Researcher: This site on a Paenibacillaceae 3-hydroxyacyl-[acyl-carrier-protein] dehydratase mixes greasy side chains with charges and exposed backbone. How does a helical minibinder cover the nonpolar surface without leaving polar groups stranded?

The target sequence is: MYGISKIKEALPQRYPFLLVDRVIQHEYNKSVTTIKNITFNEFWSVGHFDYKPIYPGVLMIETMAQTGGLIFHNFDDNKNNLEGKDGLLVGVNKTKFLKRVEPGDRIITVGQKVINLGDMAKVYCEMFVDDCKVAQGELSYLVN

The starting binder is: NEEEKREIEEDLRALRNALREAKRLKKLVEGIPSKKIRENSAKFWDRAIKLLEREIAEVEALR

This is the structural model for those sequences.
Amino acid sequence: MYGISKIKEALPQRYPFLLVDRVIQHEYNKSVTTIKNITFNEFWSVGHFDYKPIYPGVLMIETMAQTGGLIFHNFDDNKNNLEGKDGLLVGVNKTKFLKRVEPGDRIITVGQKVINLGDMAKVYCEMFVDDCKVAQGELSYLVN
Amino acid sequence: NEEEKREIEEDLRALRNALREAKRLKKLVEGIPSKKIRENSAKFWDRAIKLLEREIAEVEALR
Repeated sequence: MYGISKIKEALPQRYPFLLVDRVIQHEYNKSVTTIKNITFNEFWSVGHFDYKPIYPGVLMIETMAQTGGLIFHNFDDNKNNLEGKDGLLVGVNKTKFLKRVEPGDRIITVGQKVINLGDMAKVYCEMFVDDCKVAQGELSYLVN
Repeated sequence: NEEEKREIEEDLRALRNALREAKRLKKLVEGIPSKKIRENSAKFWDRAIKLLEREIAEVEALR
């Protein structure tokens, strides 16, 4: 299990666009499982939407992309993990939003490697709230 | 086939929704008084919008 300090070493994104709170399962170059808690005190909640705060789909995509990127970070090698430049998100495919996500929800995101060959990688992610699937997407990265 | 067409249409709907959200939220964050947050936001939204526009165009070509 890795907290925010380790995640900040692995990912280059910063407030308000670091969208992973914890890593609860990780196998280098295979799979990862993360947690993102959804709260009312986030920047989008006042404008998406006035009548009811709903976690934006674009941020769900980014949450999946950050989760998938963690597959290619080696948490056991804590030397020279300062850059977080291993992958650039270059594609999003097979995207579905199945259920709305609201403040108070805890998103569990599961990422599994589809391919890692040459300078390209693909990860398939699924998002869950209370064991119900709420979203999916396939993320493509240009590595190195 | 009909399943492939359905997957393409669902993907397009999701990507188009995400693009509308990105443009809306970009404007929302521009009002934040922190220069550092505005700079982080500009980089994020510009990349996100360009990626979504490219993916939408590619998926549309498959229809």

Modeller: All the structures and binding outcomes here are predictions, with no measurements behind them. Each variant is made from, and compared with, the best design so far, called the template.

Researcher: What does E55I do in the binder's second helix?

Modeller: It is predicted to diminish binding sharply. Glu55 rests against Gly91 in a target strand, whereas the isoleucine variant has no reliable placement. A branched, nonpolar side chain may suit that backbone poorly.

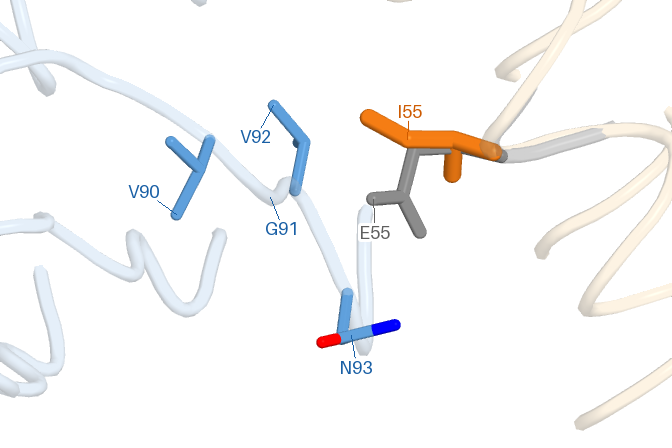
E55I overlaid on the template's pose near target Gly91 and Val92, with the old side chain gray, the new orange and target residues blue. In every panel, a dashed line is a polar contact in that particular model; a bond that most other predictions lack is treated as absent in the text.

Researcher: And E55L?

Modeller: This too is expected to be a much weaker binder, again with an uncertain pose. Leucine branches farther from the backbone, so losing glutamate's polar tip seems a likelier cause than branching.

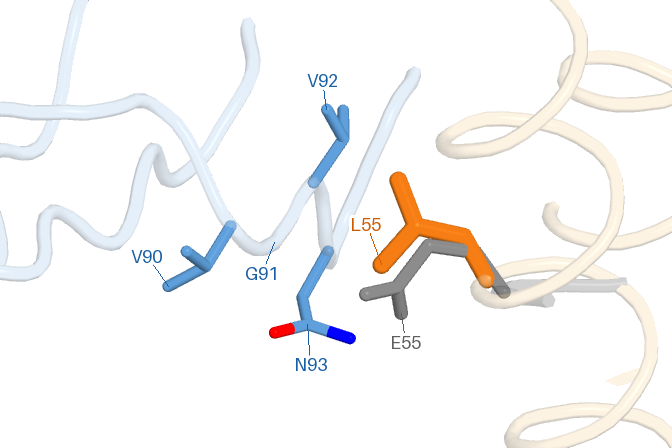
E55L overlaid on the template's pose beside target Val90 through Asn93.

Researcher: What about L25A in the first helix with S41D in the second?

Modeller: The pair is computed to be highly unfavorable. In the template, Leu25 meets target Trp44 and Pro56, and Ser41 touches target Phe17. The variant cannot be placed confidently. Lost nonpolar bulk or a charge beside an aromatic ring could each be responsible.

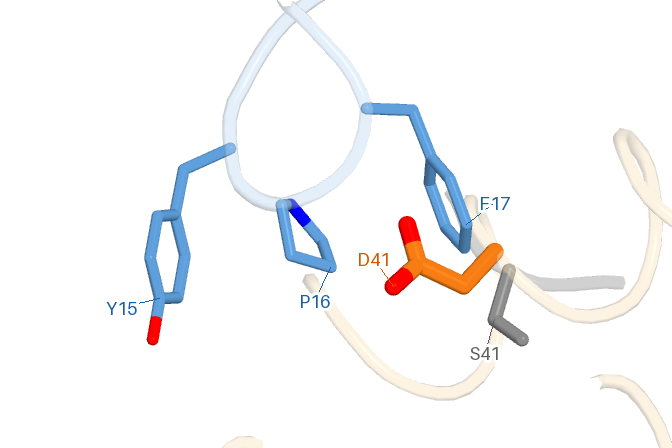
S41D overlaid on the template's pose near target Tyr15, Pro16 and Phe17.

Researcher: How does L28I fare in the first helix?

Modeller: Predicted binding is essentially unchanged, so the template stays. Isoleucine trades leucine's contacts with target Trp44 and Gly47 for Val46, suggesting that this loop accepts either shape.

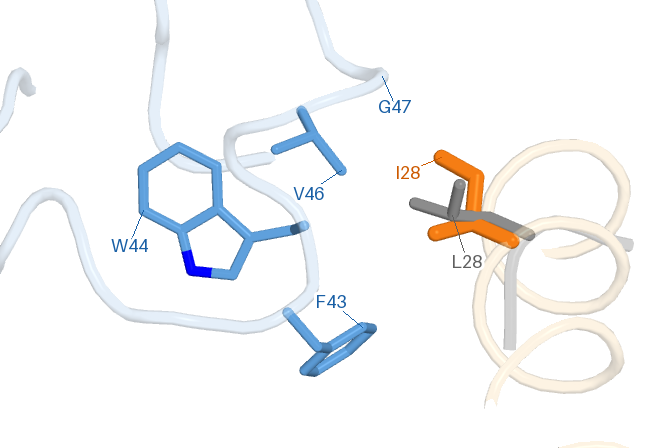
L28I beside target Trp44, Val46 and Gly47.

Researcher: Suppose D11Q in the first helix accompanies A48K in the second?

Modeller: Together they are predicted to boost binding, and both enter the template. Asp11 hydrogen-bonds to target Thr95 and the backbone of Lys94 and Thr95. The longer Gln11 keeps those bonds, reaches the target's Val92 backbone and lies against Asn93. Where Ala48 has no steady partner, Lys48 forms a salt bridge with target Glu62. Either swap could supply the gain.

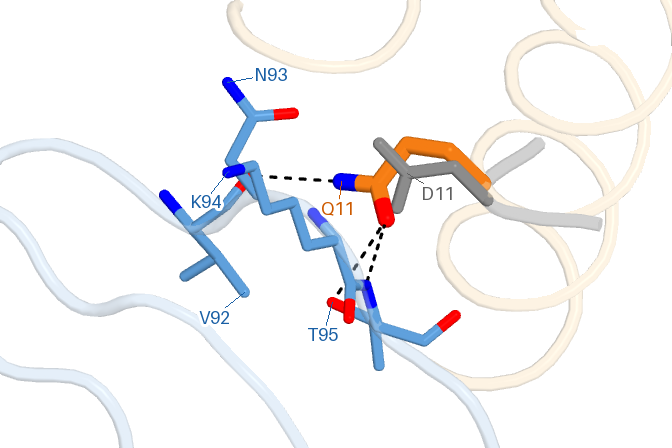
D11Q beside target Val92 through Thr95.

Researcher: What follows from E10R in the first helix with L51A in the second?

Modeller: They are expected to reduce affinity. Glu10's salt bridge to target Lys96 gives way to neighboring positive charges. Leu51 covers target Leu89 and Val90, while alanine only grazes Leu89. Repulsion and lost packing may both contribute.

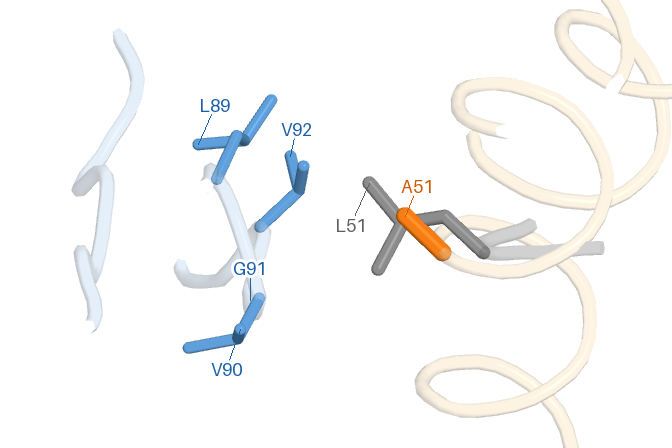
L51A beside target Leu89 through Val92.

Researcher: What does E21F do in the first helix?

Modeller: It is expected to hurt badly. Glu21 hydrogen-bonds to target His48 and the backbone of Gly57 and Val58. Phenylalanine leans on target Phe49 and Pro56 but cannot make those bonds, and its packing apparently fails to compensate.

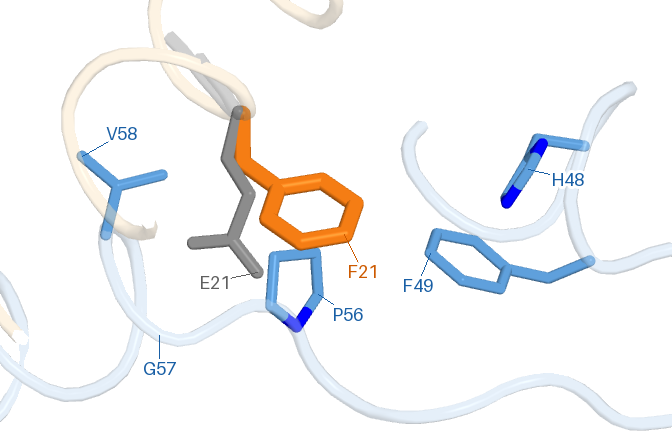
E21F among target His48, Phe49, Pro56, Gly57 and Val58.

Researcher: And E21K with L52P in the second helix?

Modeller: That combination is computed to be strongly unfavorable, with no dependable pose. Lysine cannot accept hydrogen bonds as Glu21 does. Leu52 only brushes target Val58, but proline could disrupt the binder's helix, so the cause remains ambiguous.

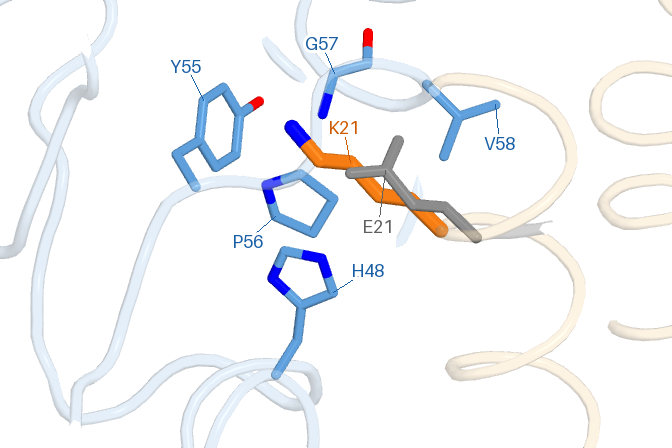
E21K overlaid on the template's pose near target His48, Gly57 and Val58.

Researcher: How about L25H with E55D?

Modeller: This variant is expected to be a far weaker binder, and its placement is unresolved. The template's Leu25 nestles among target Phe43, Trp44, Pro56 and Leu59, where histidine may be too polar. Aspartate keeps Glu55's charge but may fall short of target Gly91.

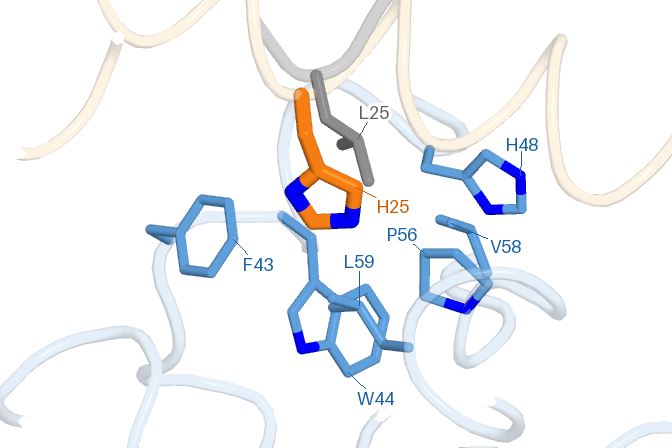
L25H overlaid on the template's pose among target Phe43, Trp44, Pro56 and Leu59.

Researcher: What does E10K do alone?

Modeller: It is predicted to diminish binding. The salt bridge with target Lys96 disappears, and Lys10 finds no lasting partner. Like the arginine variant, this suggests that negative charge suits the position better.

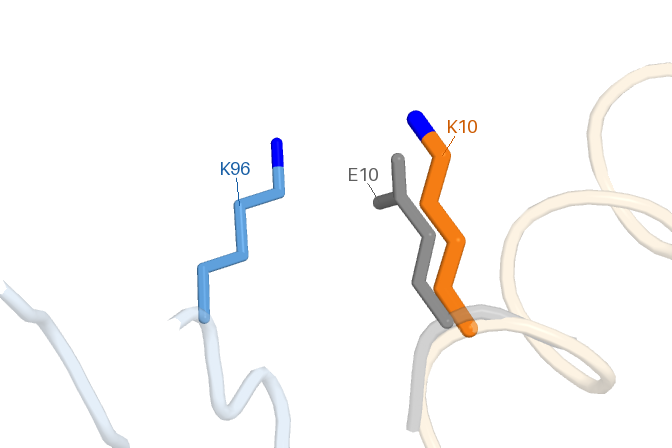
E10K near target Lys96.

Researcher: And S41K?

Modeller: The swap is expected to reduce affinity greatly. Serine touches target Phe17; lysine keeps that contact and adds Pro16 and a hydrogen bond to Tyr15's backbone. Elsewhere, however, binder Gln11 loses bonds to target Val92, Lys94 and Thr95. Accommodating the long side chain may shift the binder.

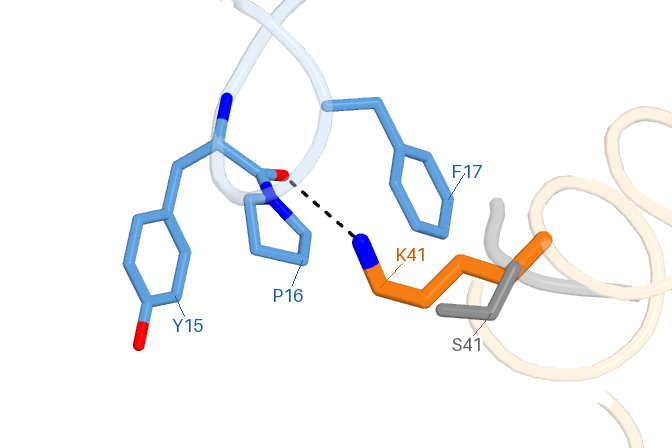
S41K beside target Tyr15, Pro16 and Phe17.

Researcher: What happens with L51F?

Modeller: It is expected to enhance affinity and joins the template. Phenylalanine retains leucine's contacts with target Leu89 and Val90 and extends over Gly91 and Val92. Binder Glu55 also gains a hydrogen bond to that valine's backbone. A flat ring plausibly fits where glycine leaves the strand uncovered.

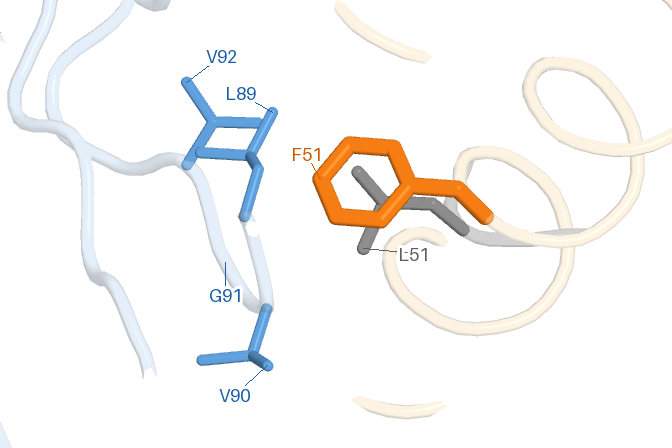
L51F beside target Leu89 through Val92.

Researcher: What about I37L in the second helix?

Modeller: This swap is computed to be favorable and is carried forward. Both side chains sit against target Tyr15, so the contacts do not explain the gain.

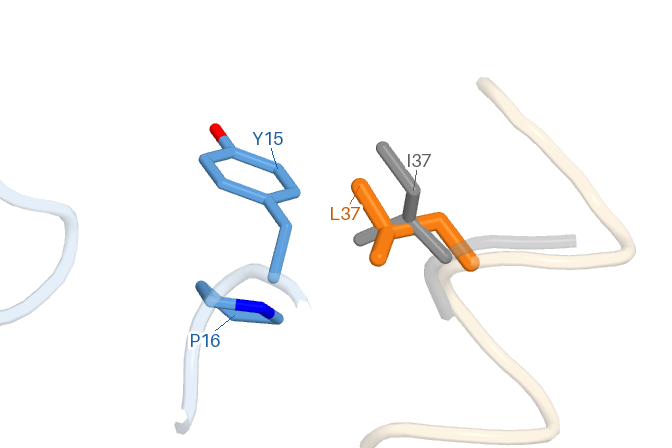
I37L near target Tyr15 and Pro16.

Researcher: How do L37Y and E55F fare together?

Modeller: They are expected to hurt substantially. Tyr37 still meets target Tyr15. Phe55 touches target Gly91 and Val92 but forfeits glutamate's backbone hydrogen bond. That fits a polar preference at position 55, though tyrosine's bulk may also matter.

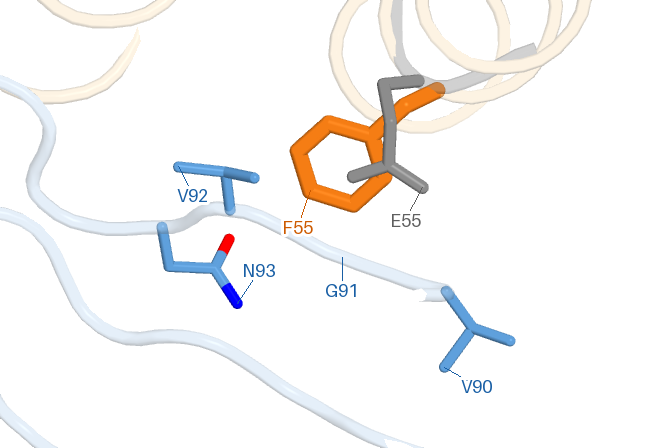
E55F beside target Val90 through Asn93.

Researcher: And L28V with F51Y?

Modeller: These are predicted to diminish binding severely. Binder residue 28 moves from target Gly47 to Val46, while Tyr51 keeps target Leu89 and Val92 but loses Val90 and Gly91. Binder Gln11 and Glu21 also shed hydrogen bonds, although Arg24 gains some. The added hydroxyl or the shorter valine may unsettle the fit.

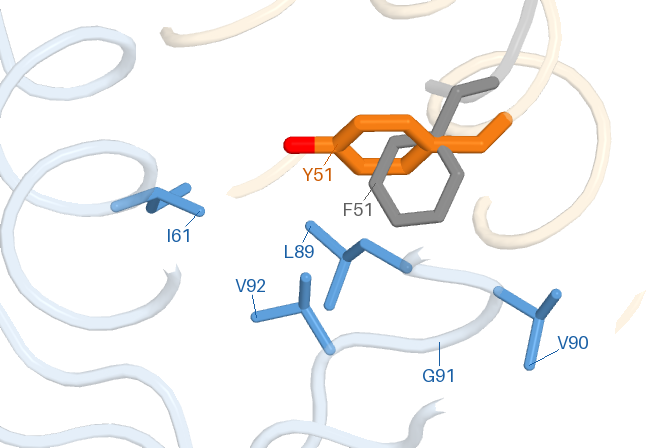
F51Y near target Ile61 and Leu89 through Val92.

Researcher: What does A18E do in the first helix?

Modeller: It is computed to be very unfavorable. Ala18 sits against target Val58, whereas glutamate makes no stable contact and the binder adopts a different pose. This nonpolar spot probably cannot accommodate a larger, charged group.

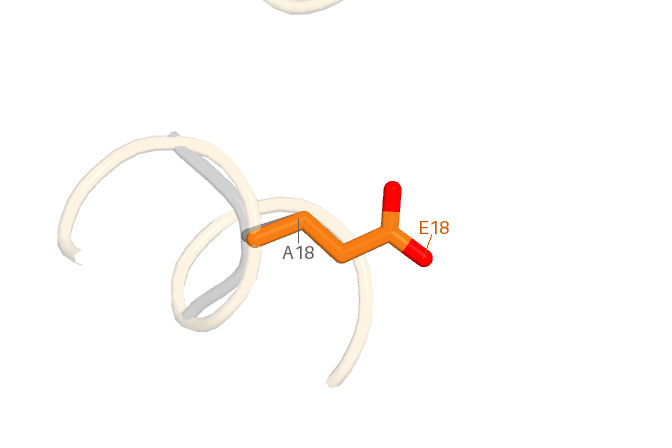
A18E with the template overlaid on the new pose and no target residue near enough to draw.

Researcher: Which design comes out best overall?

Modeller: The one carrying D11Q, I37L, A48K and L51F is expected to be a much stronger binder than the start, with a confidently modelled interface.

Its sequence is: NEEEKREIEEQLRALRNALREAKRLKKLVEGIPSKKLRENSAKFWDRKIKFLEREIAEVEALR

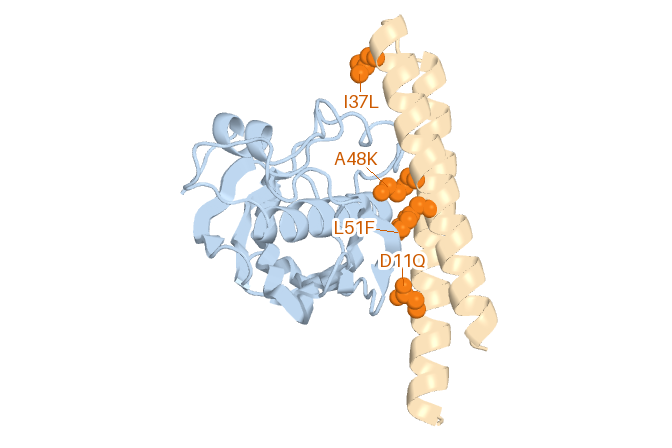
The final complex, with the target pale blue, the binder pale orange and side chains changed from the start as orange spheres.

Researcher: So what does this target want from a binder?

Modeller: The predictions favor nonpolar packing combined with polar side chains that reach target backbone. On the binder, that means Gln11 by the target's Val92 to Thr95 stretch, Glu21 by His48, Gly57 and Val58, and Glu55 by Val92. Binder Lys48, introduced only alongside Gln11, complements target Glu62, and glutamate is preferred to a positive charge at binder position 10.

For packing, they favor Phe51 over the target's Gly91 strand, Leu25 against target Trp44 and Pro56, and Leu37 against target Tyr15. Binder Phe44 and Trp45 cover target Phe17, though neither is varied. The predictions argue for keeping binder positions 18 and 41 small and uncharged, and against replacing the glutamates at 21 and 55 with greasy side chains, even when that adds new contacts.